Nanobody design against a Bradyrhizobium carrier domain-containing protein

The target is a carrier domain-containing protein from Bradyrhizobium, or possibly one domain of it: MPPNTGQTLALVYGCLDEINDLRPPEEAIEKRPDVLLVGEGGSLDSLALTMLILNLERQASKMSGKEISLLDGRELEDNLARFATPAALAELVDEAVGA

The starting binder is a 124-residue nanobody: QVQLQESGGGLVQTGGSLRLSCKASGRTFGFLLIAWSRQAPGKQREFVASIFVILGETYYSGSVKGRFTVSRDNAKETVYLQMNDLKPEDSAVYYCAARRPTSRSLSVEAFEYWGRGTQVTVSS

A model of the two together, with the target as the first chain:
């Protein structure tokens, strides 16, 4: 049974909390569905994005009992659009868990 | 596990150019921090340039900045080092190295996987 987007969005926010714990408060990522994570105006650099995706893969795998992969290196450009906001990322996670 | 194979080394005249390739086989290419290092005879291995594959962010040592460019071809899971305006002091064995980025460290000791190296020789 696939998780719904609301539950998955909360999972994404939990992963953002872990990133924010490593940041000064003034650099904290706002937990909103439409905050820009990647792209023009996005708040994540390569290290932070990698940590977010790896943590999210780990948490989604734990939740689903499957090995979840959210990044295909051969199609990075398409993947990066899916990482642009927490809402988009939650949708990607739902698709990966449902597959 | 990541396996790295360098190619493209050779002999070139001062002022010339070479393009090195690093094929990264294995899972998780998109998560890698890939770096080029080099070692000349009698010297310690030194950092040259790096790329975080996920966003394509690059960093260069001062000695090569402006002359060398790192790039990637995601479909081929390959990183390139374009070396322009080569000098005799650039002569070395060039190594490709990789790690999962848990920090921003670029020190040689931080890298987990190493290729076998490719020789670059710049003649006067």
């Amino acid at each position: 049974m696939p998780p719904n987007t609301g539950q998955t969005l909360a999972l994404v926010y939990g992963c953002l909390d872990e990133i924010n714990d490593l940041r000064p408060p003034e650099e904290a990522i706002e937990k909103r569905p439409d905050v820009l994570l990647v792209g023009e105006g996005g708040s994540l650099d390569s290290l932070a994005l990698t940590m977010l995706i790896l943590n999210l893969e780990r948490q989604a795998s734990k939740m689903s009992g499957k090995e979840i992969s959210l990044l295909d290196g051969r199609e990075l450009e398409d993947n990066l659009a899916r990482f642009a906001t927490p809402a988009a990322l939650a949708e990607l996670v739902d698709e990966a868990v449902g597959a | 596990q990541v396996q790295l194979q360098e190619s493209g080394g050779g002999l070139v005249q001062t002022g010339g150019s070479l393009r090195l390739s690093c094929k990264a086989s294995g899972r998780t290419f998109g998560f890698l921090l890939i770096a080029w290092s080099r070692q000349a005879p009698g010297k310690q291995r030194e950092f040259v340039a790096s790329i975080f594959v996920i966003l394509g962010e690059t960093y260069y040592s001062g000695s090569v900045k402006g002359r060398f460019t790192v790039s990637r071809d995601n479909a081929k899971e390959t990183v390139y080092l374009q070396m322009n305006d080569l000098k005799p002091e650039d002569s070395a064995v060039y190594y490709c190295a990789a790690r999962r980025p848990t920090s921003r460290s670029l020190s040689v000791e931080a890298f987990e996987y190493w290729g076998r190296g490719t020789q670059v020789t710049v003649s006067s």

The site is a largely hydrophobic helix face, from target Ser46 to Glu57, with Asp45 just before it and a neighbouring stretch from Leu71 to Leu80. Binder CDR1 rests Phe31 against the helix and Leu71, CDR2 gathers around Ser46 and Leu49, and CDR3 reaches Asp45, Leu47 and Thr50. Numbering is sequential along each chain and follows no antibody scheme. Every structure and every verdict on binding here is computed, not measured.

Round 1 makes I54F and R100W in the starting design. Binder Ile54 in CDR2 lies against target Ser46 and Leu49, while Arg100 in CDR3 grazes target Leu54. The variant is predicted to hold the target more loosely than the start does. It has no dependable pose, so its contacts are unknown, though either ring may be too bulky.

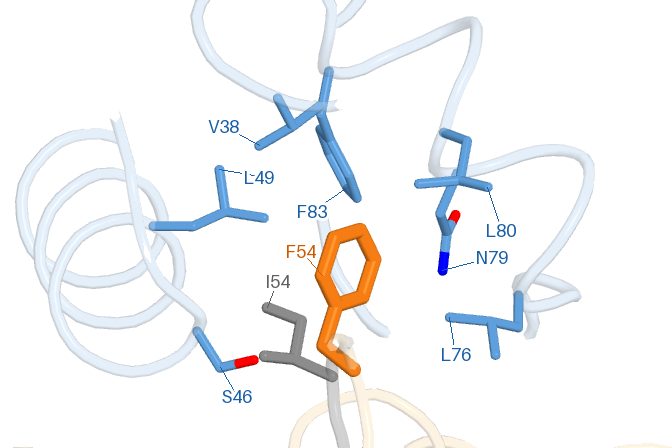
I54F near target Ser46, Leu49 and Leu80, with the old side chain gray, the new one orange and target residues blue. Throughout, dashed lines are the polar contacts of just the one model drawn; the discussion ignores those that don't recur across predictions.

Round 2 combines F31Y, T102R, R104G and L106F. Binder Phe31 sits among target Thr50, Ile53, Leu54, Glu57 and Leu71. In CDR3, Arg104 forms a salt bridge with target Asp45 and leans on Leu47, Thr102 brushes that leucine, and Leu106 has no lasting contact. The modelled interface is less stable. The pose is uncertain, but glycine has no side chain to offer Asp45 or Leu47, which may contribute.

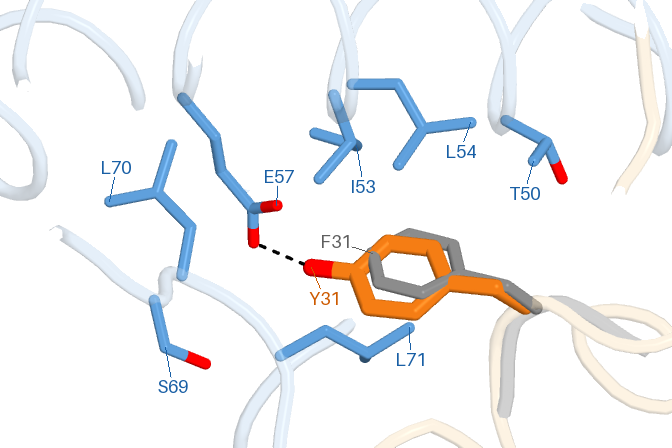
F31Y among target Thr50, Ile53, Leu54, Glu57 and Leu71.

Round 3 tries I54V, E57Q, R100V and P101G. Alongside the two positions from round 1, it changes binder Glu57, which hydrogen-bonds to target Ser46, and binder Pro101, which rests on target Thr50. These swaps are expected to make a much looser binder. No clear pose emerges. Lost charge, lost packing and a floppier CDR3 are all possible causes.

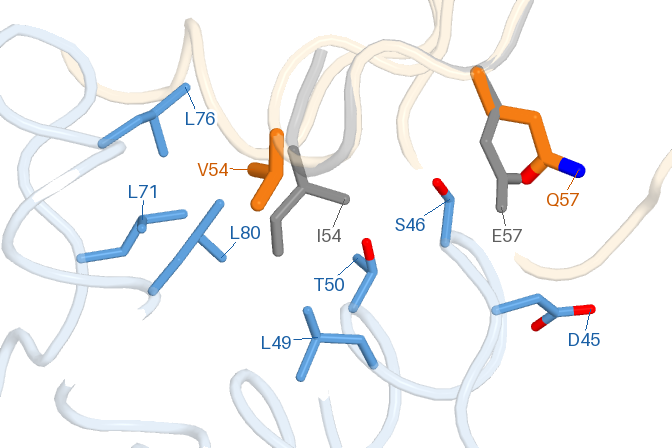
I54V and E57Q overlaid on the earlier pose, near target Asp45, Ser46 and Leu49.

Round 4 stays in CDR3 with P101V and S103V, replacing the proline against target Thr50 and a serine that skims target Leu47. The predicted hold is far looser than that of the running best. The variant cannot be placed reliably. Proline restricts the backbone, so valine may keep the hydrophobic character while losing the loop's shape.

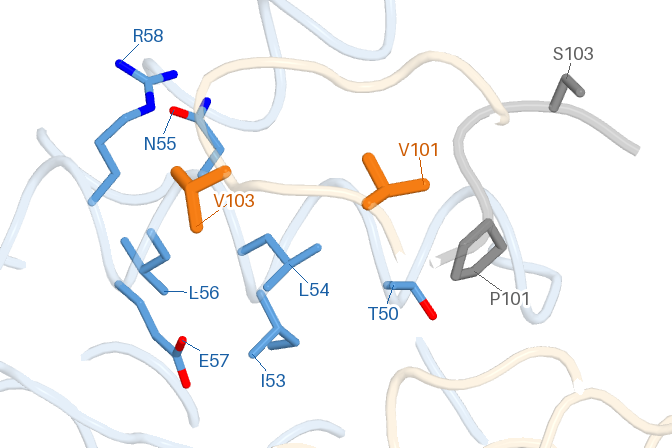
P101V and S103V overlaid on the earlier pose, near target Thr50, Ile53 and Leu54.

Round 5 pairs G30N with F52L. Binder Gly30 lightly meets target Leu71 and Gly73, and binder Phe52 covers target Ser46 and Leu47. The interface is computed to be less stable. With no settled pose, one can only infer that leucine covers less surface or that CDR1 prefers glycine's freedom.

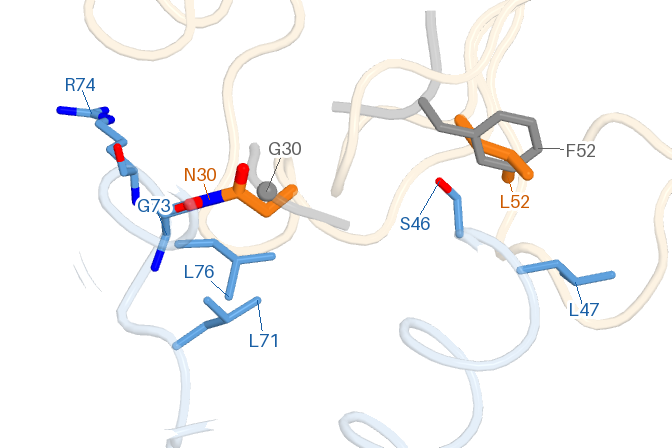
F52L and G30N with target Ser46, Leu47, Leu71 and Gly73.

Round 6 makes L55V and E57R in CDR2. Leu55 nestles against target Asp45, Ser46, Leu49 and Leu80, and binder Glu57 bonds to the same serine. The pair is predicted to give a much looser binder. Its contacts are unresolved, but valine has a shorter reach, and arginine's side chain cannot accept a hydrogen bond as glutamate's can.

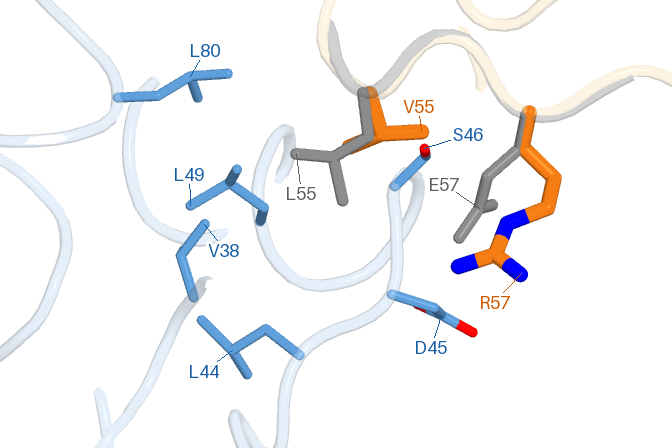
L55V and E57R overlaid on the earlier pose, near target Asp45, Ser46, Leu49 and Leu80.

Round 7 brings I54V and E57I, changing two binder residues that meet target Ser46, one by packing and one by hydrogen bonding. The binder is expected to hold on far more loosely. Its position is undetermined, though isoleucine at 57 has no polar group to offer the serine.

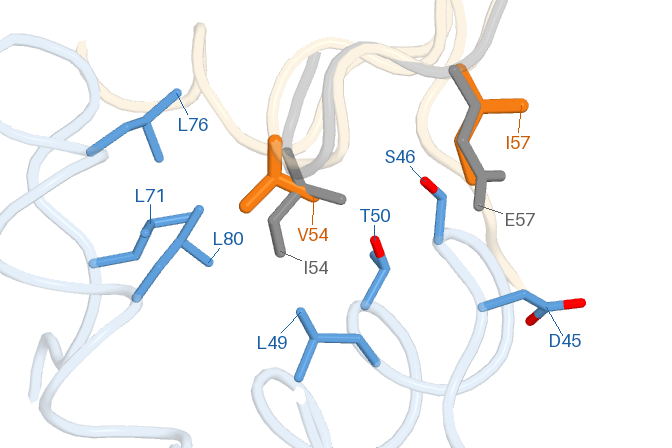
I54V and E57I overlaid on the earlier pose, near target Ser46 and Leu49.

Round 8 combines L55N, R100L, P101Y and S103W. Binder Leu55 and Pro101 are well seated, by target Leu49 and Thr50 respectively, while the other two only skirt the helix. The predicted interface is much less stable. No pose is trustworthy. A polar amide among leucines and large rings in CDR3 could each be costly.

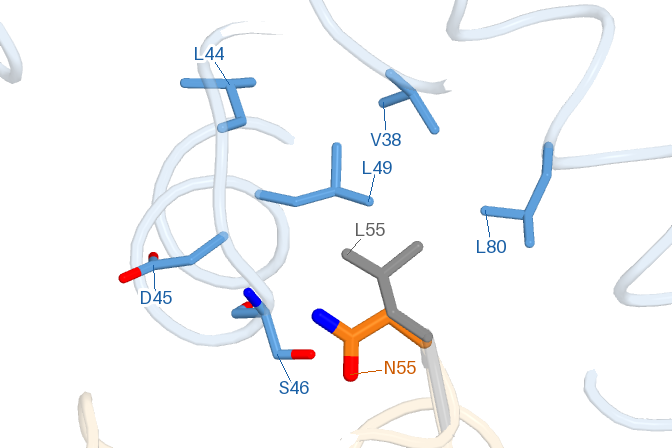
L55N overlaid on the earlier pose, near target Asp45, Leu49 and Leu80.

Round 9 tries F52I, I54V, L55V and T102V, covering the three hydrophobic CDR2 residues around target Ser46 and a threonine at the edge of target Leu47. The modelled result is a much looser binder. It finds no definite pose, perhaps because all three CDR2 side chains shrink at once.

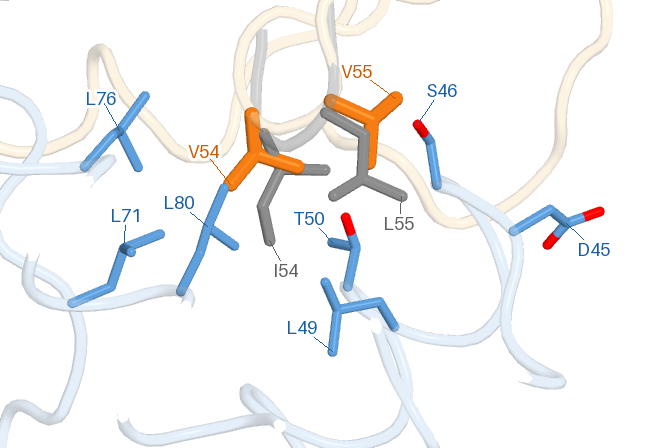
I54V and L55V overlaid on the earlier pose, near target Ser46, Leu49 and Leu80.

Round 10 makes I54V and E57H, again altering the packing and the hydrogen bond at target Ser46. The computed hold is far looser. The contacts cannot be read. Histidine may be a poor substitute for a carboxylate, but as in rounds 3 and 7, I54V could share the blame.

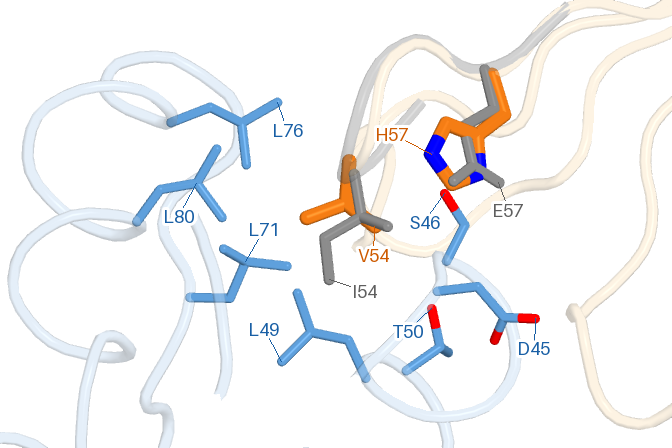
I54V and E57H overlaid on the earlier pose, near target Asp45, Ser46 and Leu49.

Round 11, still working from the start, makes R100V and R104Y. Binder Arg100 grazes target Leu54, and binder Arg104 pairs with target Asp45 while leaning on Leu47. The interface is predicted to be much more stable, and this becomes the running best. Tyr104 hydrogen-bonds to Asp45 and keeps the Leu47 contact, while Val100 brushes target Thr50 and Leu54. Binder Pro101 now also meets Leu47, and binder Phe29 settles on target Gly73. The salt bridge thus appears dispensable. Tyrosine may suit a spot where an acid adjoins a leucine, though either swap could supply the gain.

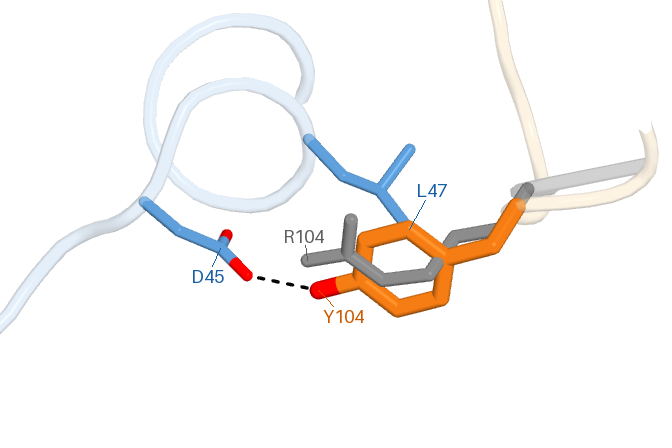
R104Y beside target Asp45 and Leu47.

Round 12 adds E57D and V108P. In the running best, binder Glu57 hydrogen-bonds to both the backbone and side chain of target Ser46, and Val108 in CDR3 has no regular partner. The variant is predicted to hold on more tightly, and both swaps carry forward. Asp57 still bonds to Ser46 and Pro108 makes no steady contact, so the contacts do not explain the gain. A shorter acid or a stiffer loop might lose less freedom on binding.

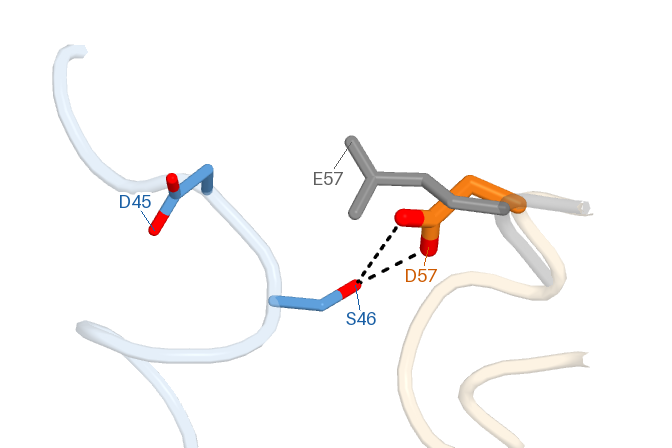
E57D beside target Asp45 and Ser46.

Round 13 tries F29W, L55V, T102I and S103E. Binder Phe29 lies on target Gly73, Leu55 spans target Asp45, Ser46, Leu49 and Leu80, and the CDR3 pair skims target Leu47. The modelled interface is much less stable. Trp29, Ile102 and Glu103 keep their predecessors' contacts, but Val55 only just reaches Ser46 and Leu49. Framework Glu77 leaves target Arg74 and sits near the like-charged target Asp72. These changes probably outweigh a new backbone hydrogen bond between binder Gly30 and target Leu71.

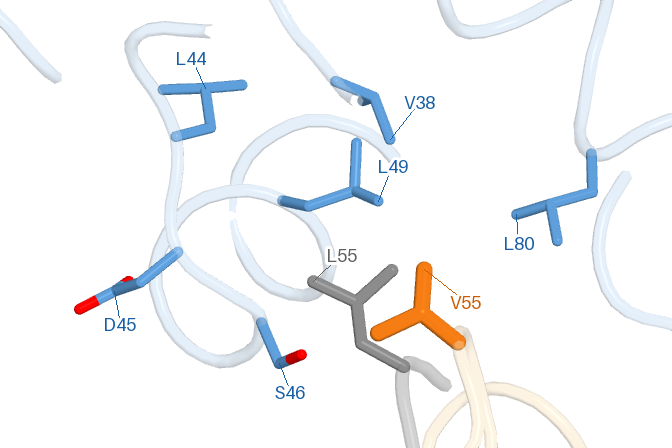
L55V with target Asp45, Ser46, Leu49 and Leu80.

Round 14 pairs I54G with P101A. Binder Ile54 by now touches target Ser46, Leu49 and Leu71, and Pro101 rests on target Leu47 and Thr50. The swaps are expected to make a far looser binder. No reliable pose results, plausibly because both remove packing surface and free the backbone.

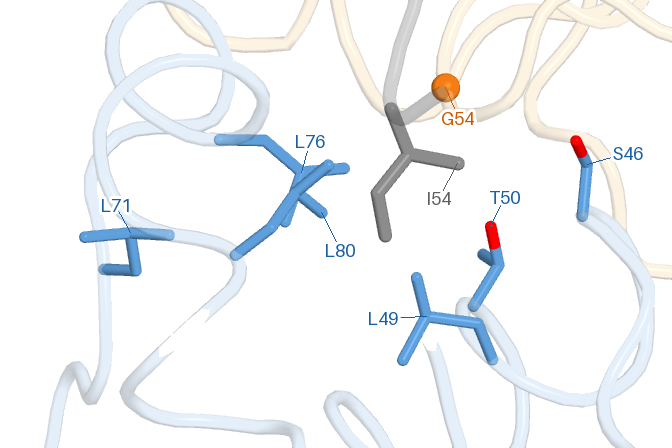
I54G near target Ser46, Leu49 and Leu71.

Round 15 makes V53Y, I54P, L55Y and S103A. Binder Val53 and Ser103 graze target Leu76 and Leu47 respectively, while Ile54 and Leu55 press on target Ser46 and Leu49. The predicted grip is much looser. The pose is unclear, but a proline between two large rings may distort CDR2.

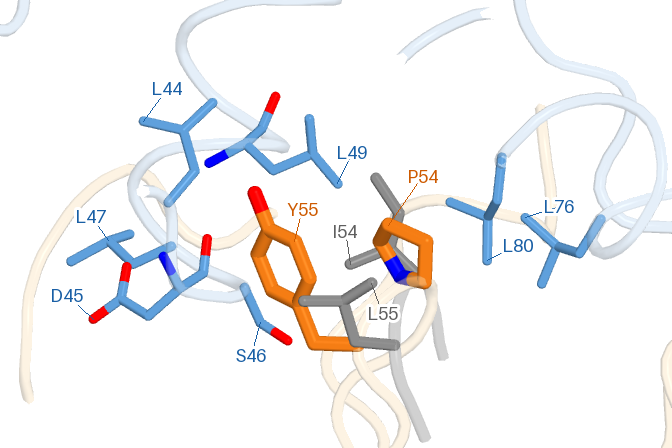
L55Y and I54P overlaid on the earlier pose, near target Ser46, Leu49 and Leu80.

Round 16 combines G30L, F31Y, S105D and A110R. Binder Gly30 brushes target Leu71 and Gly73, Phe31 occupies the patch around target Ile53, and neither CDR3 residue has a steady contact. The interface is computed to be less stable. Leu30 lies against target Leu71, Gly73 and Leu76, and Tyr31 hydrogen-bonds to target Glu57 but no longer rests on Thr50. Binder Phe29, Leu55 and Asn74 lose their packing against target Gly73, Asp45 and Leu76 respectively. The new CDR1 contacts may come at the expense of the wider fit.

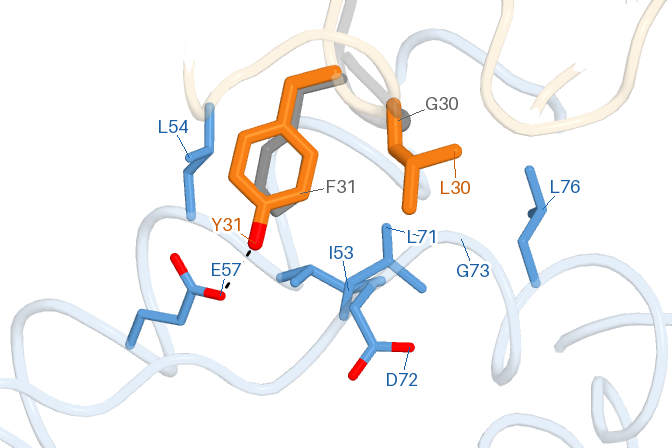
F31Y and G30L with target Ile53, Glu57, Leu71 and Gly73.

Round 17 makes G30E and D57G, changing the glycine beside target Leu71 and Gly73 and the aspartate bonded to target Ser46. The prediction is a much looser binder. It has no firm pose. Glycine at 57 removes the bonding side chain, and Glu30 may be repelled by target Asp72.

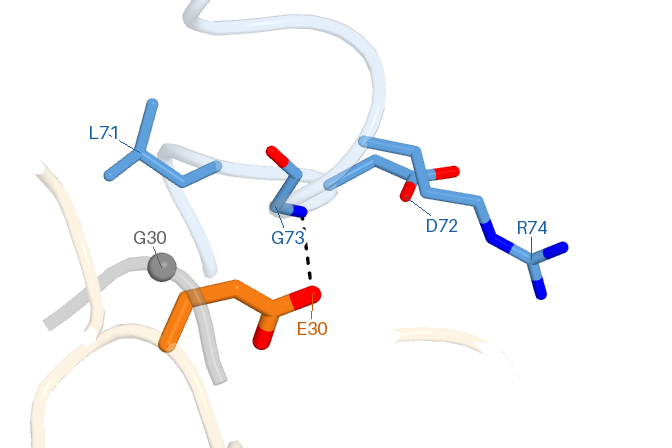
G30E near target Leu71, Asp72, Gly73 and Arg74.

Round 18 tries F29Y, S105D, L106F and A110R. Binder Phe29 lies on target Gly73, and the three CDR3 residues have no persistent partners. The variant is predicted to hold on more tightly and becomes the running best. Tyr29 stays on Gly73 and the other three still lack steady contacts, while binder Asn74 and Tyr104 lose packing against target Leu76 and Asp45 respectively. The contacts leave the gain unexplained. Since S105D and A110R also appear in round 16, the loss there more likely comes from its CDR1 swaps.

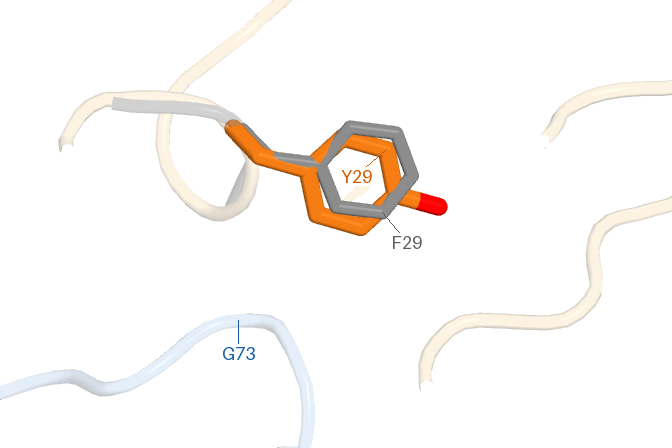
F29Y beside target Gly73.

Round 19 makes D57R and S103K. Binder Asp57 hydrogen-bonds to target Ser46, and Ser103 skims target Leu47. The binder is expected to hold on far more loosely. Lys103 remains peripheral, but Arg57 merely grazes Ser46, and binder Leu55 comes away from target Asp45. The lost hydrogen bond is the likeliest cause, consistent with every other round that removes this acid.

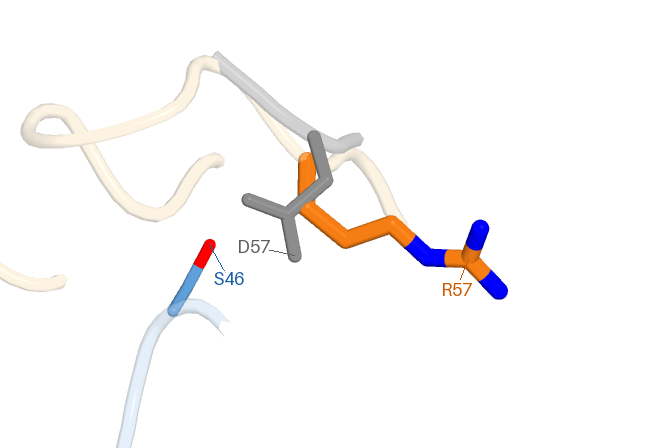
D57R beside target Ser46.

The best design overall comes from round 18 and is predicted to bind far better than the start, with a confidently modelled interface. It carries F29Y, E57D, R100V, R104Y, S105D, L106F, V108P and A110R: QVQLQESGGGLVQTGGSLRLSCKASGRTYGFLLIAWSRQAPGKQREFVASIFVILGDTYYSGSVKGRFTVSRDNAKETVYLQMNDLKPEDSAVYYCAARVPTSYDFSPERFEYWGRGTQVTVSS

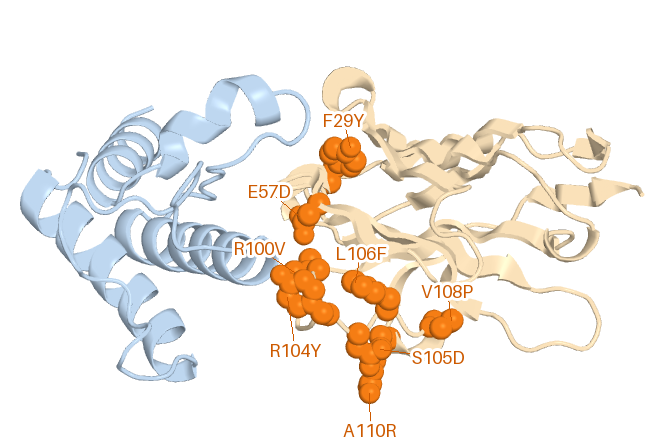
The whole final complex, with the target pale blue, the binder pale orange and side chains that differ from the start as orange spheres.

The predictions favor a binder that covers this target's hydrophobic face and hydrogen-bonds at the start of its helix. Binder Phe31, Phe52, Ile54, Leu55 and Pro101 carry the packing, supported by an aromatic ring at 29 on target Gly73 and framework Glu77 against target Arg74. The favored polar partners are an acid at binder 57 for target Ser46 and a tyrosine at 104, introduced together with Val100, for target Asp45 and Leu47.

No swap is tested alone, so each preference is an inference. Within that limit, the predictions argue against removing the acid at binder 57, replacing Pro101, changing the size or shape of Ile54 and Leu55, or enlarging Gly30 and Phe31. They favor keeping that core intact and varying CDR3 at position 100 and from 104 onward.